# A nanobody against YigP, substitution by substitution

The surface this nanobody covers on YigP, a gammaproteobacterial protein, is a patch of strands flanked by loops. It offers hydrophobic side chains, exposed backbone and a run of acidic residues.

Target sequence: MPFTPLVTAGIETALNTFLWRDKALKPARQRLLGKVLRVQLQDFATPVVLVFSERQVDVLSAWDGEADCTVITRLSVLPKLRNRQQLTALIRSGDLEVQGDLQVVQNMSPCATWQSLIPLNCWRPIPGDIVGRRRR

Starting nanobody: QVQLQESGGGLVQPGGSLRLSCAASGSISDFNVVGWYRQAPGKQREQVATITSDGTTYYADSVKGRFTISRDNAKNTVYLQMNSLKPEDTAVYYCNARYFDKKGGGRDSWGQGTQVTVSS

This is the structural model for those sequences.
């Protein structure tokens, strides 16, 4: 099942608050203009898709086409994305996989952007998870 | 679904100019992002220039100052004016459009590509 509109709207609000409140992020926003980032969190069946536009970032649960960059990781990894050194380390360890244009990921560091995805931990889209780690 | 058709490619001498066109047909949302990409033999496809629906542009460093992207919304066409062409600009140039369906999705469309060859 795709994420509910409430979940995507919440992420979208947080991202746009961070990205447009902090003037220091303007160069990064300009480099991201027109880009599509697919974030595949292995905890969920549905990706989080970020589309960067002139006025805002749009958050979707579906994208029919190519993304400039696909990031494959787990929710538990997101709090570890504190700086560029940790990004590189997570890629080398295999905890975070990047397909496509790595500069998209690099321009999303400032790390506050990645932290906007952390509230997904309260959402439970994967049926049949008997291990239950995400749930408790 | 949007279909894209590129035109304007060809053979040109170094220092010459070409103008590429990307004509869109079909229904496209008010929000859209159109870009030109190129792929030279043996190399990965790279972004060359991008224009948003409000006219904001981006250029790769390798073409900045030589290429200009523009759009004519009445004709549903995006242009790439390429000046001061170099042999390094030789590639197949592709048009890509990204747009939203207000009812649920995002998607893109790619053109078939047009060859640009810069040769003495």
């Amino acid at each position: 099942m795709p994420f509910t509109p409430l979940v995507t709207a919440g992420i979208e609000t947080a991202l746009n608050t961070f990205l447009w409140r902090d003037k220091a992020l303007k160069p990064a926003r300009q480099r991201l203009l027109g880009k599509v980032l697919r974030v595949q969190l292995q905890d969920f069946a549905t990706p989080v898709v970020l589309v960067f536009s002139e006025r805002q970032v749009d958050v979707l649960s579906a994208w029919d086409g190519e993304a400039d960059c696909t990031v494959i990781t787990r929710l538990s990894v997101l709090p570890k994305l504190r700086n560029r050194q940790q990004l590189t380390a997570l890629i080398r360890s295999g905890d975070l996989e990047v397909q496509g244009d790595l500069q998209v990921v690099q321009n999303m560091s400032p790390c506050a952007t990645w932290q906007s995805l952390i509230p997904l931990n309260c959402w439970r889209p994967i049926p049949g998870d008997i291990v239950g780690r995400r749930r408790r | 679904q949007v279909q894209l058709q590129e035109s304007g490619g060809g053979l040109v001498q170094p220092g010459g100019s070409l103008r590429l066109s990307c004509a869109a047909s079909g229904s496209i949302s008010d929000f859209n992002v159109v870009g030109w990409y190129r792929q030279a033999p043996g190399k990965q496809r790279e972004q060359v220039a991008t224009i948003t629906s409000d006219g904001t542009t981006y250029y790769a460093d390798s073409v900045k100052g030589r290429f200009t992207i523009s759009r004519d919304n009445a004709k549903n066409t995006v242009y790439l004016q390429m000046n001061s062409l170099k042999p390094e600009d030789t590639a197949v140039y592709y048009c890509n459009a990204r747009y939203f369906d207000k009812k649920g999705g995002g998607r893109d469309s790619w053109g078939q590509g047009t060859q640009v060859t810069v040769s003495s």

Numbering is sequential along each chain, rather than following an antibody scheme. All structures and outcomes here are computed, and none has been tested experimentally.

At the start, the binder's CDR3 loop lies across the target's V36, V51 and W63 and follows its D64–E66 stretch, while CDR1 and CDR2 meet G34 and L33. Each variant is built from, and compared with, the best design so far, called the template. Substitutions are always in the binder.

## R98H and Y99I

R98 hydrogen-bonds to the backbone of target G34, packs against V36 and W63, and forms a salt bridge with D68. Y99 only grazes W63. The pair is expected to lower affinity sharply, and no reliable pose emerges. Histidine is shorter than arginine and mostly neutral, so it may miss D68, though Y99I could contribute.

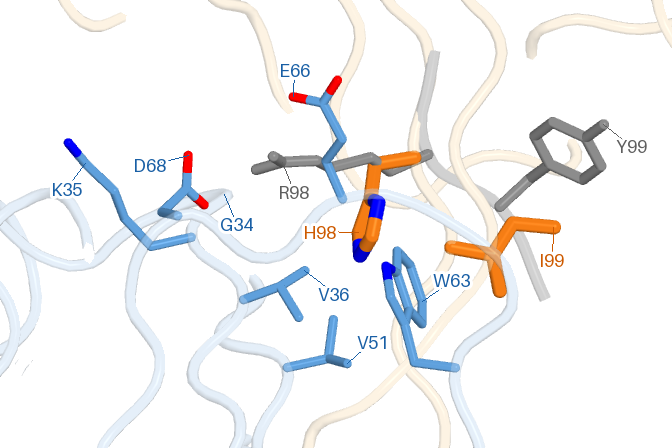
R98H and Y99I overlaid on the template's pose near target V36, W63 and D68, with old side chains gray, new ones orange and target residues blue. Here and below, any dashes link polar atoms that lie close in one sampled model; the text follows the consensus of the predictions, so the two can differ.

## T52S, D54G and D108E

T52 rests against target L33, D54 brushes E54, and D108 runs along D64–E66, hydrogen-bonding to the backbone. This variant shows greatly reduced predicted binding. It has no dependable pose, and the old contacts do not explain why such modest changes cost so much.

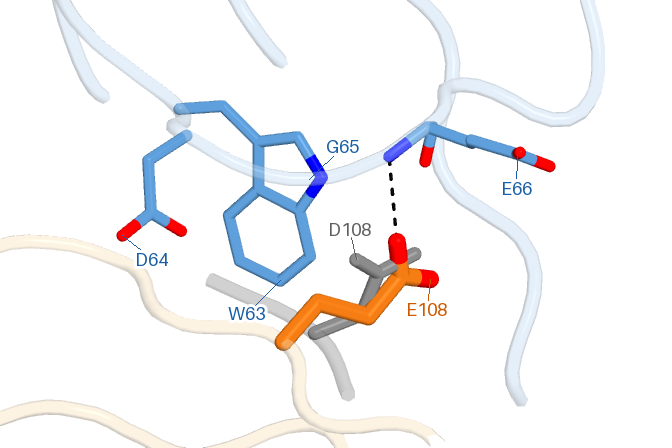
D108E beside target W63, D64, G65 and E66.

## T52S, R98N and R107N

T52 touches target L33, while R98 and R107 form salt bridges with D68 and D64. The prediction is a severe impairment, with no settled pose. Removing both positive charges plausibly weakens attraction to this acidic edge.

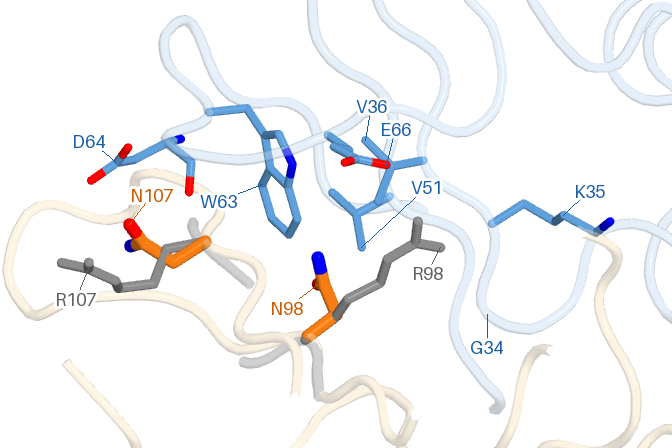
R98N and R107N overlaid on the template's pose near target V36, W63 and D64.

## D54G, D101S and R107Y

D54 grazes target E54, D101 has no lasting contact, and R107 pairs with D64. These substitutions are expected to raise affinity, and the variant becomes the template.

Y107 still packs on D64, without the salt bridge. S101 brushes L60, and G54 makes no stable contact. Hydrogen bonds appear from binder Y37 to D68, T56 to E54, and R98 to the E66 backbone, while F100 leaves target D58. Shedding two aspartates may ease repulsion from an acidic surface, but no substitution can be credited alone.

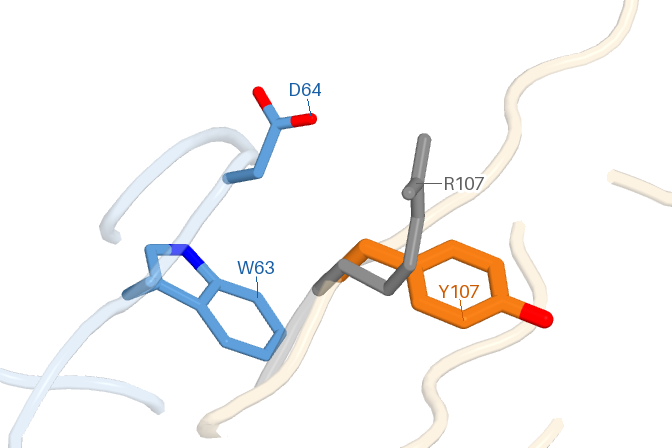
R107Y beside target W63 and D64.

## T52S and D108E

T52 packs on target L33. D108 lies against W63 and G65 and bonds to the backbone of D64 and E66. The variant shows improved predicted binding and is carried forward.

S52 now hydrogen-bonds to target E54, and E108 keeps the aspartate's contacts. Binder F100 gains G34 and V36, and the K102 backbone bonds to S61. Both substitutions, with D54G, fared badly earlier. Only D101S and R107Y distinguish this variant from that one, so the surrounding sequence evidently matters.

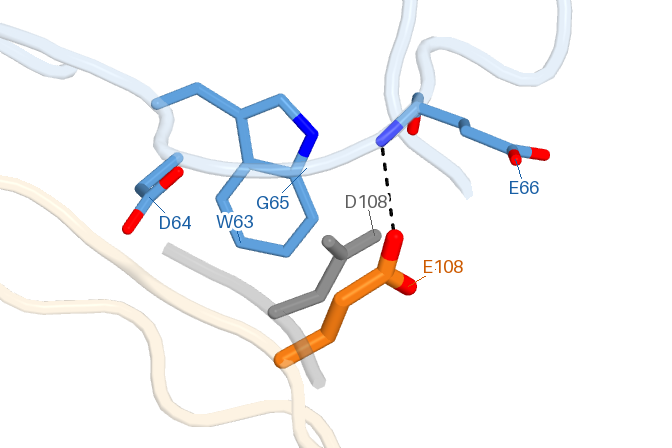
D108E against target W63, D64, G65 and E66.

## N32D and Y58N

N32 in CDR1 barely reaches target S53, and Y58 in CDR2 skims K35. The modelled outcome is an improvement, making this the template.

D32 stays peripheral, but N58 hydrogen-bonds to the backbone of target Q30 and packs on R31. Binder T56 gains Q30 and Q47 bonds to K35, while F100 loses L60. The smaller amide may let CDR2 settle against the target's helix, although N32D is not tested separately.

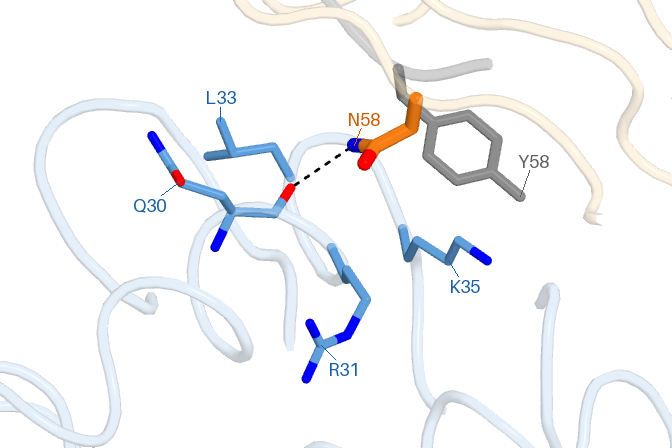
Y58N near target Q30, R31, L33 and K35.

## Y99R and G106P

Y99 grazes target W63, and G106 makes a backbone-to-backbone hydrogen bond with A62. The pair is expected to leave affinity about the same, so the template stays.

R99 remains marginal. Proline has no backbone NH to donate, and P106 packs on L60 and W63 instead, perhaps offsetting the lost bond. Binder F100 gains target S53 and W110 gains E66, while K102 leaves D58.

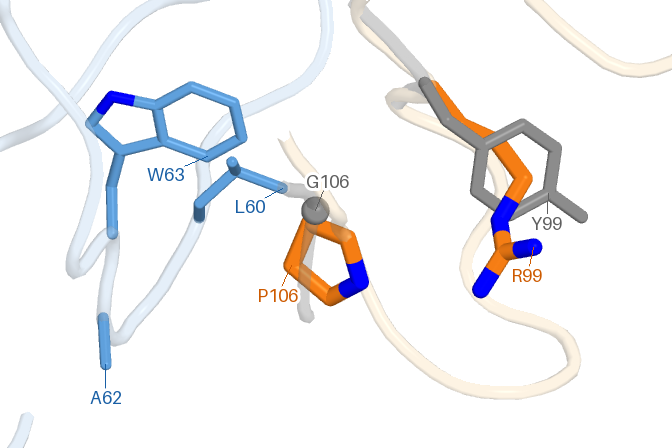
G106P and Y99R near target L60, A62 and W63.

## G55S, R98W and G105R

G55 has no steady partner, G105 brushes target S61 and A62, and R98 links G34, E66 and D68. Predicted binding falls steeply, with no credible pose. Tryptophan cannot form the salt bridge, and replacing the glycines may also strain their loops.

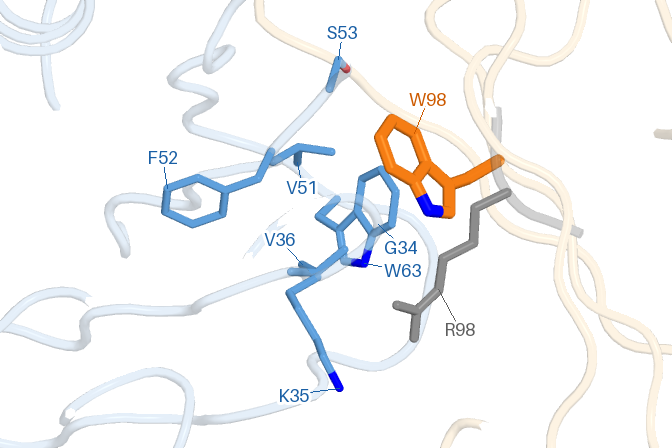
R98W near target G34, V36, V51 and W63.

## G106N and Y107L

G106 bonds to the backbone of target A62, and Y107 now only skims W63. A large impairment is predicted, and the pose is unresolved. Position 106 may need a backbone shape that asparagine disfavors here, or the tyrosine may support the loop.

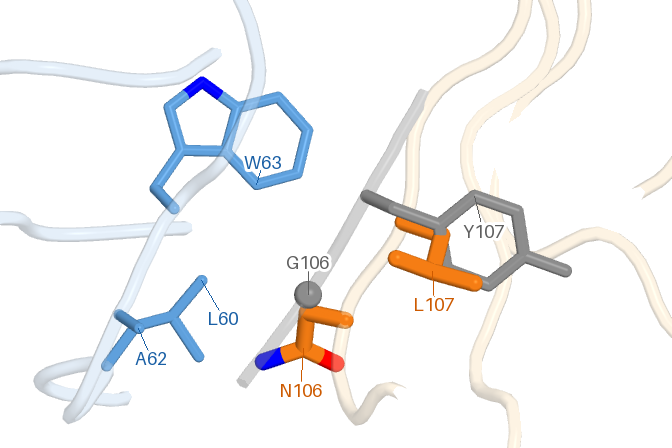
G106N and Y107L overlaid on the template's pose near target L60, A62 and W63.

## G105F and E108N

G105 lightly touches target S61 and A62. E108 packs on W63 and G65 and bonds to the E66 backbone. The changes are expected to lower affinity greatly, leaving no trustworthy pose. Phenylalanine may crowd the loop, and the shorter asparagine may lose the glutamate's contacts.

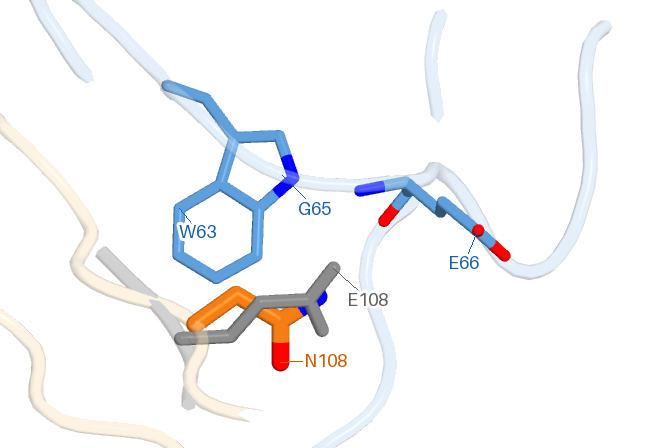
E108N overlaid on the template's pose near target W63, G65 and E66.

## N58Y, G106P and E108D

N58 contacts target Q30 and R31, G106 holds A62, and E108 lies along W63, G65 and E66. The variant shows much weaker predicted binding and no clear pose. Each new residue has appeared in a design with a defined pose, so the combination is probably responsible.

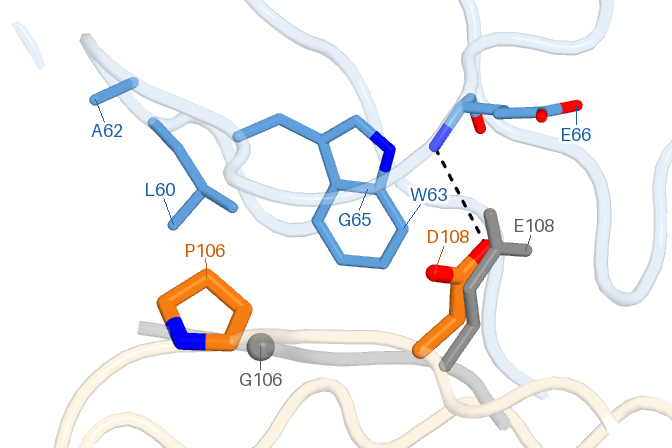
G106P and E108D near target L60, A62, W63, G65 and E66.

## G55K and R98Y

G55 is largely free of the target, whereas R98 packs on V36 and W63 and pairs with D68. The prediction is a major impairment, without a reliable pose. Tyrosine can pack but lacks arginine's charge, which is a likely cause, though G55K may add to it.

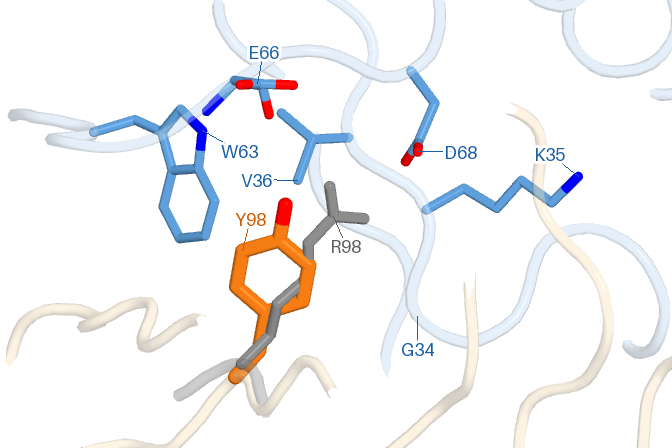
R98Y overlaid on the template's pose near target V36, W63, E66 and D68.

## G104A and G106T

G104 grazes target S61, and G106 bonds to A62. The pair is expected to weaken affinity substantially, and no convincing pose remains. Alanine and branched threonine restrict the backbone, perhaps excluding the shape this loop needs.

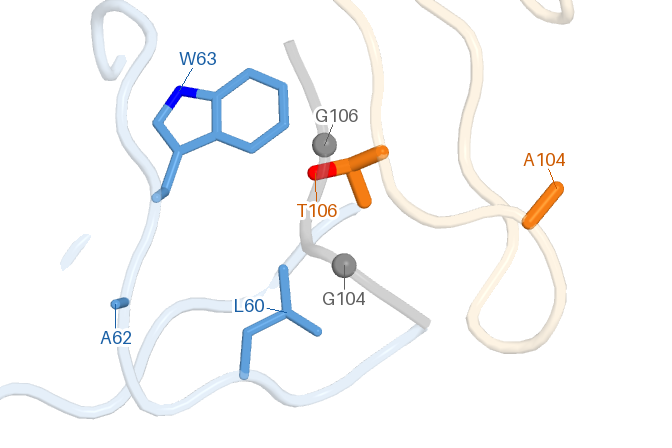
G106T and G104A near target L60, A62 and W63.

## F100L and Y107R

F100 sits against target G34, V36, V51 and W63, while Y107 brushes W63. This variant shows sharply reduced predicted binding.

L100 keeps only V51, and R107 grazes W63 without recovering its salt bridge. Binder G106 loses its bond to A62, though S52 gains L33. Leucine seems too small to cover the hydrophobic patch, but Y107R may share the blame.

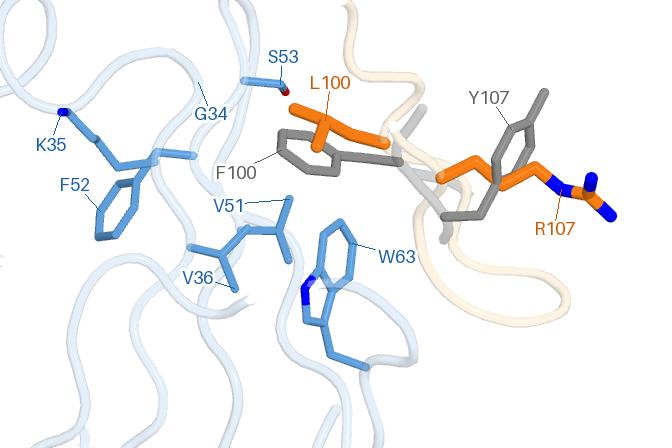
F100L and Y107R near target G34, V36, V51 and W63.

## V33G and N58Y

V33 packs on target G34, and N58 engages Q30 and R31. The computed result is a wash, and the template is kept.

The pose shifts, however. G33 has no steady contact, while Y58 packs on target E54 and R55 and hydrogen-bonds to R55. Framework residues Y37, Q44 and R45 find new partners as Q47, S52 and T56 lose contacts. These gains and losses may roughly cancel.

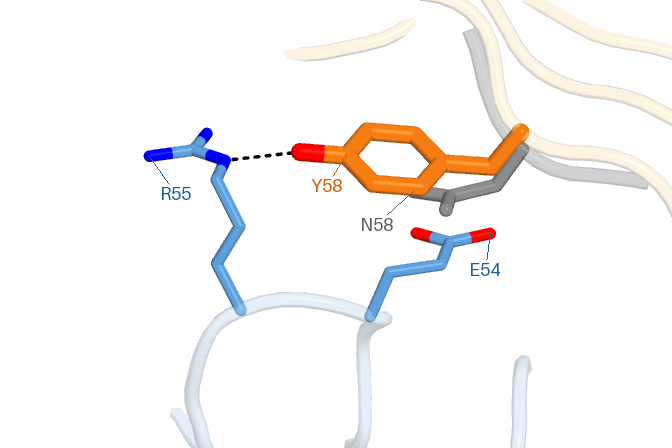
N58Y near target E54 and R55, with the old binder overlaid on the new pose.

## Y99F and S101K

Y99 and S101 barely reach target W63 and L60, respectively. The substitutions are expected to leave affinity intact and are not carried forward. F99 and K101 are just as peripheral, which probably explains the tolerance.

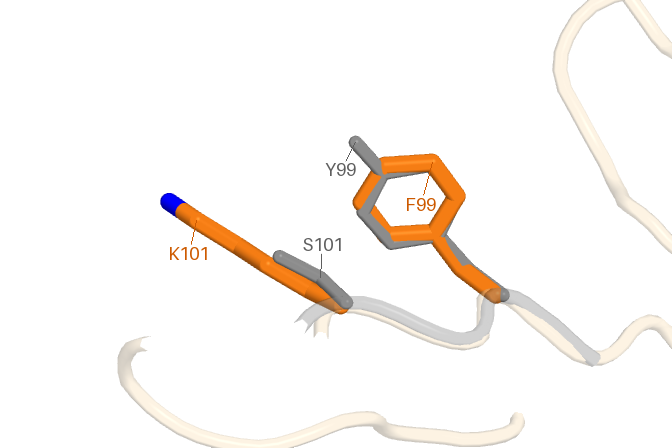
Y99F and S101K, with no target residue close enough to draw.

## G54P and F100N

G54 skims target E54, and F100 covers G34, V36, V51 and W63. Predicted binding is far poorer, with no dependable pose. Small, polar asparagine is an unlikely substitute for the ring, and proline may also distort CDR2.

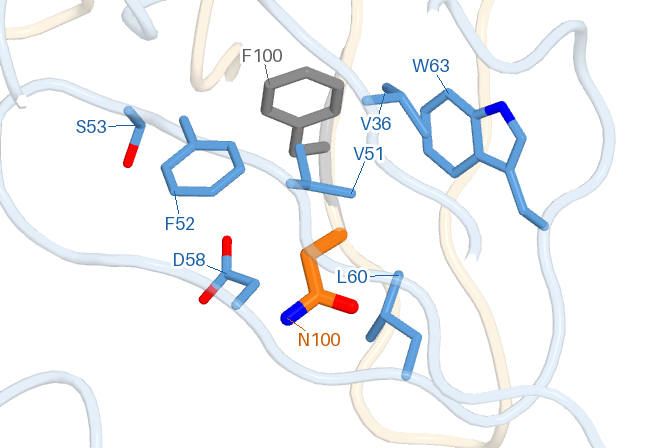
F100N near target V36, V51, L60 and W63.

## S53H, N58H and R98A

S53 grazes target E54, N58 meets Q30 and R31, and R98 reaches G34, V36, W63, E66 and D68. A severe impairment is predicted, and no pose is established. Alanine removes both arginine's reach and its charge, though the histidines could contribute.

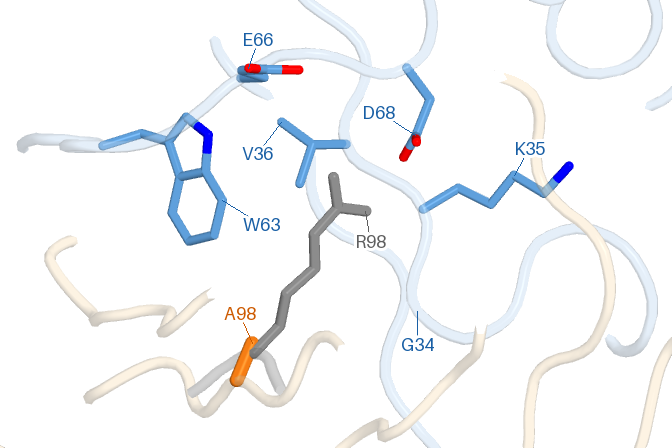
R98A overlaid on the template's pose near target G34, V36, W63 and D68.

## The final design

The best design is the template reached with N32D and Y58N, which also carries T52S, D54G, D101S, R107Y and D108E. Its predicted binding is far better than the starting nanobody's, although the modelled interface is only moderately confident.

Final sequence: QVQLQESGGGLVQPGGSLRLSCAASGSISDFDVVGWYRQAPGKQREQVATISSGGTTNYADSVKGRFTISRDNAKNTVYLQMNSLKPEDTAVYYCNARYFSKKGGGYESWGQGTQVTVSS

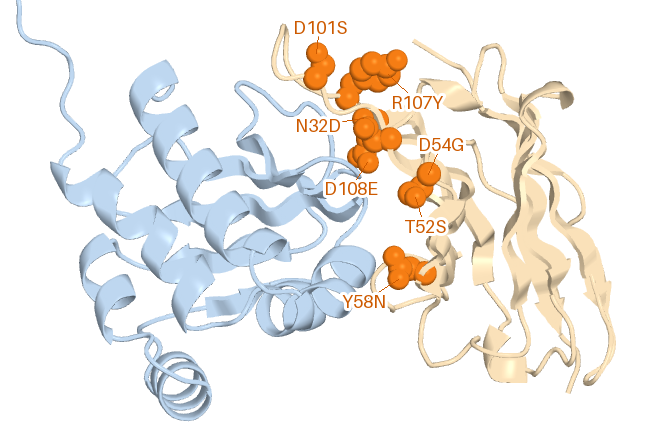
The final complex, with the target pale blue, the binder pale orange and side chains that differ from the start as orange spheres.

## What this target wants from a binder

The predictions favor arginine at binder position 98, long enough to pack on target V36 and W63 and charged to pair with D68. They also favor phenylalanine at 100, covering G34, V36, V51 and W63. Every variant replacing either fares far worse, though always alongside other substitutions.

Around this core, the models favor glycines at binder positions 104–106 to follow the target's S61 and A62, glutamate at 108 along W63–E66, and K102 paired with target E12. In CDR2, small polar S52 and N58 suit target E54 and Q30, while framework Y37 and Q47 bond to D68 and K35. Positions 99 and 101 appear more permissive.

The predictions argue against losing the charge at 98, shrinking the ring at 100, and adding side chains to the CDR3 glycines, with proline at 106 tolerated in only one setting. Acidic residues at 54 and 101 may also be best avoided, and any substitution needs judging in the sequence that carries it.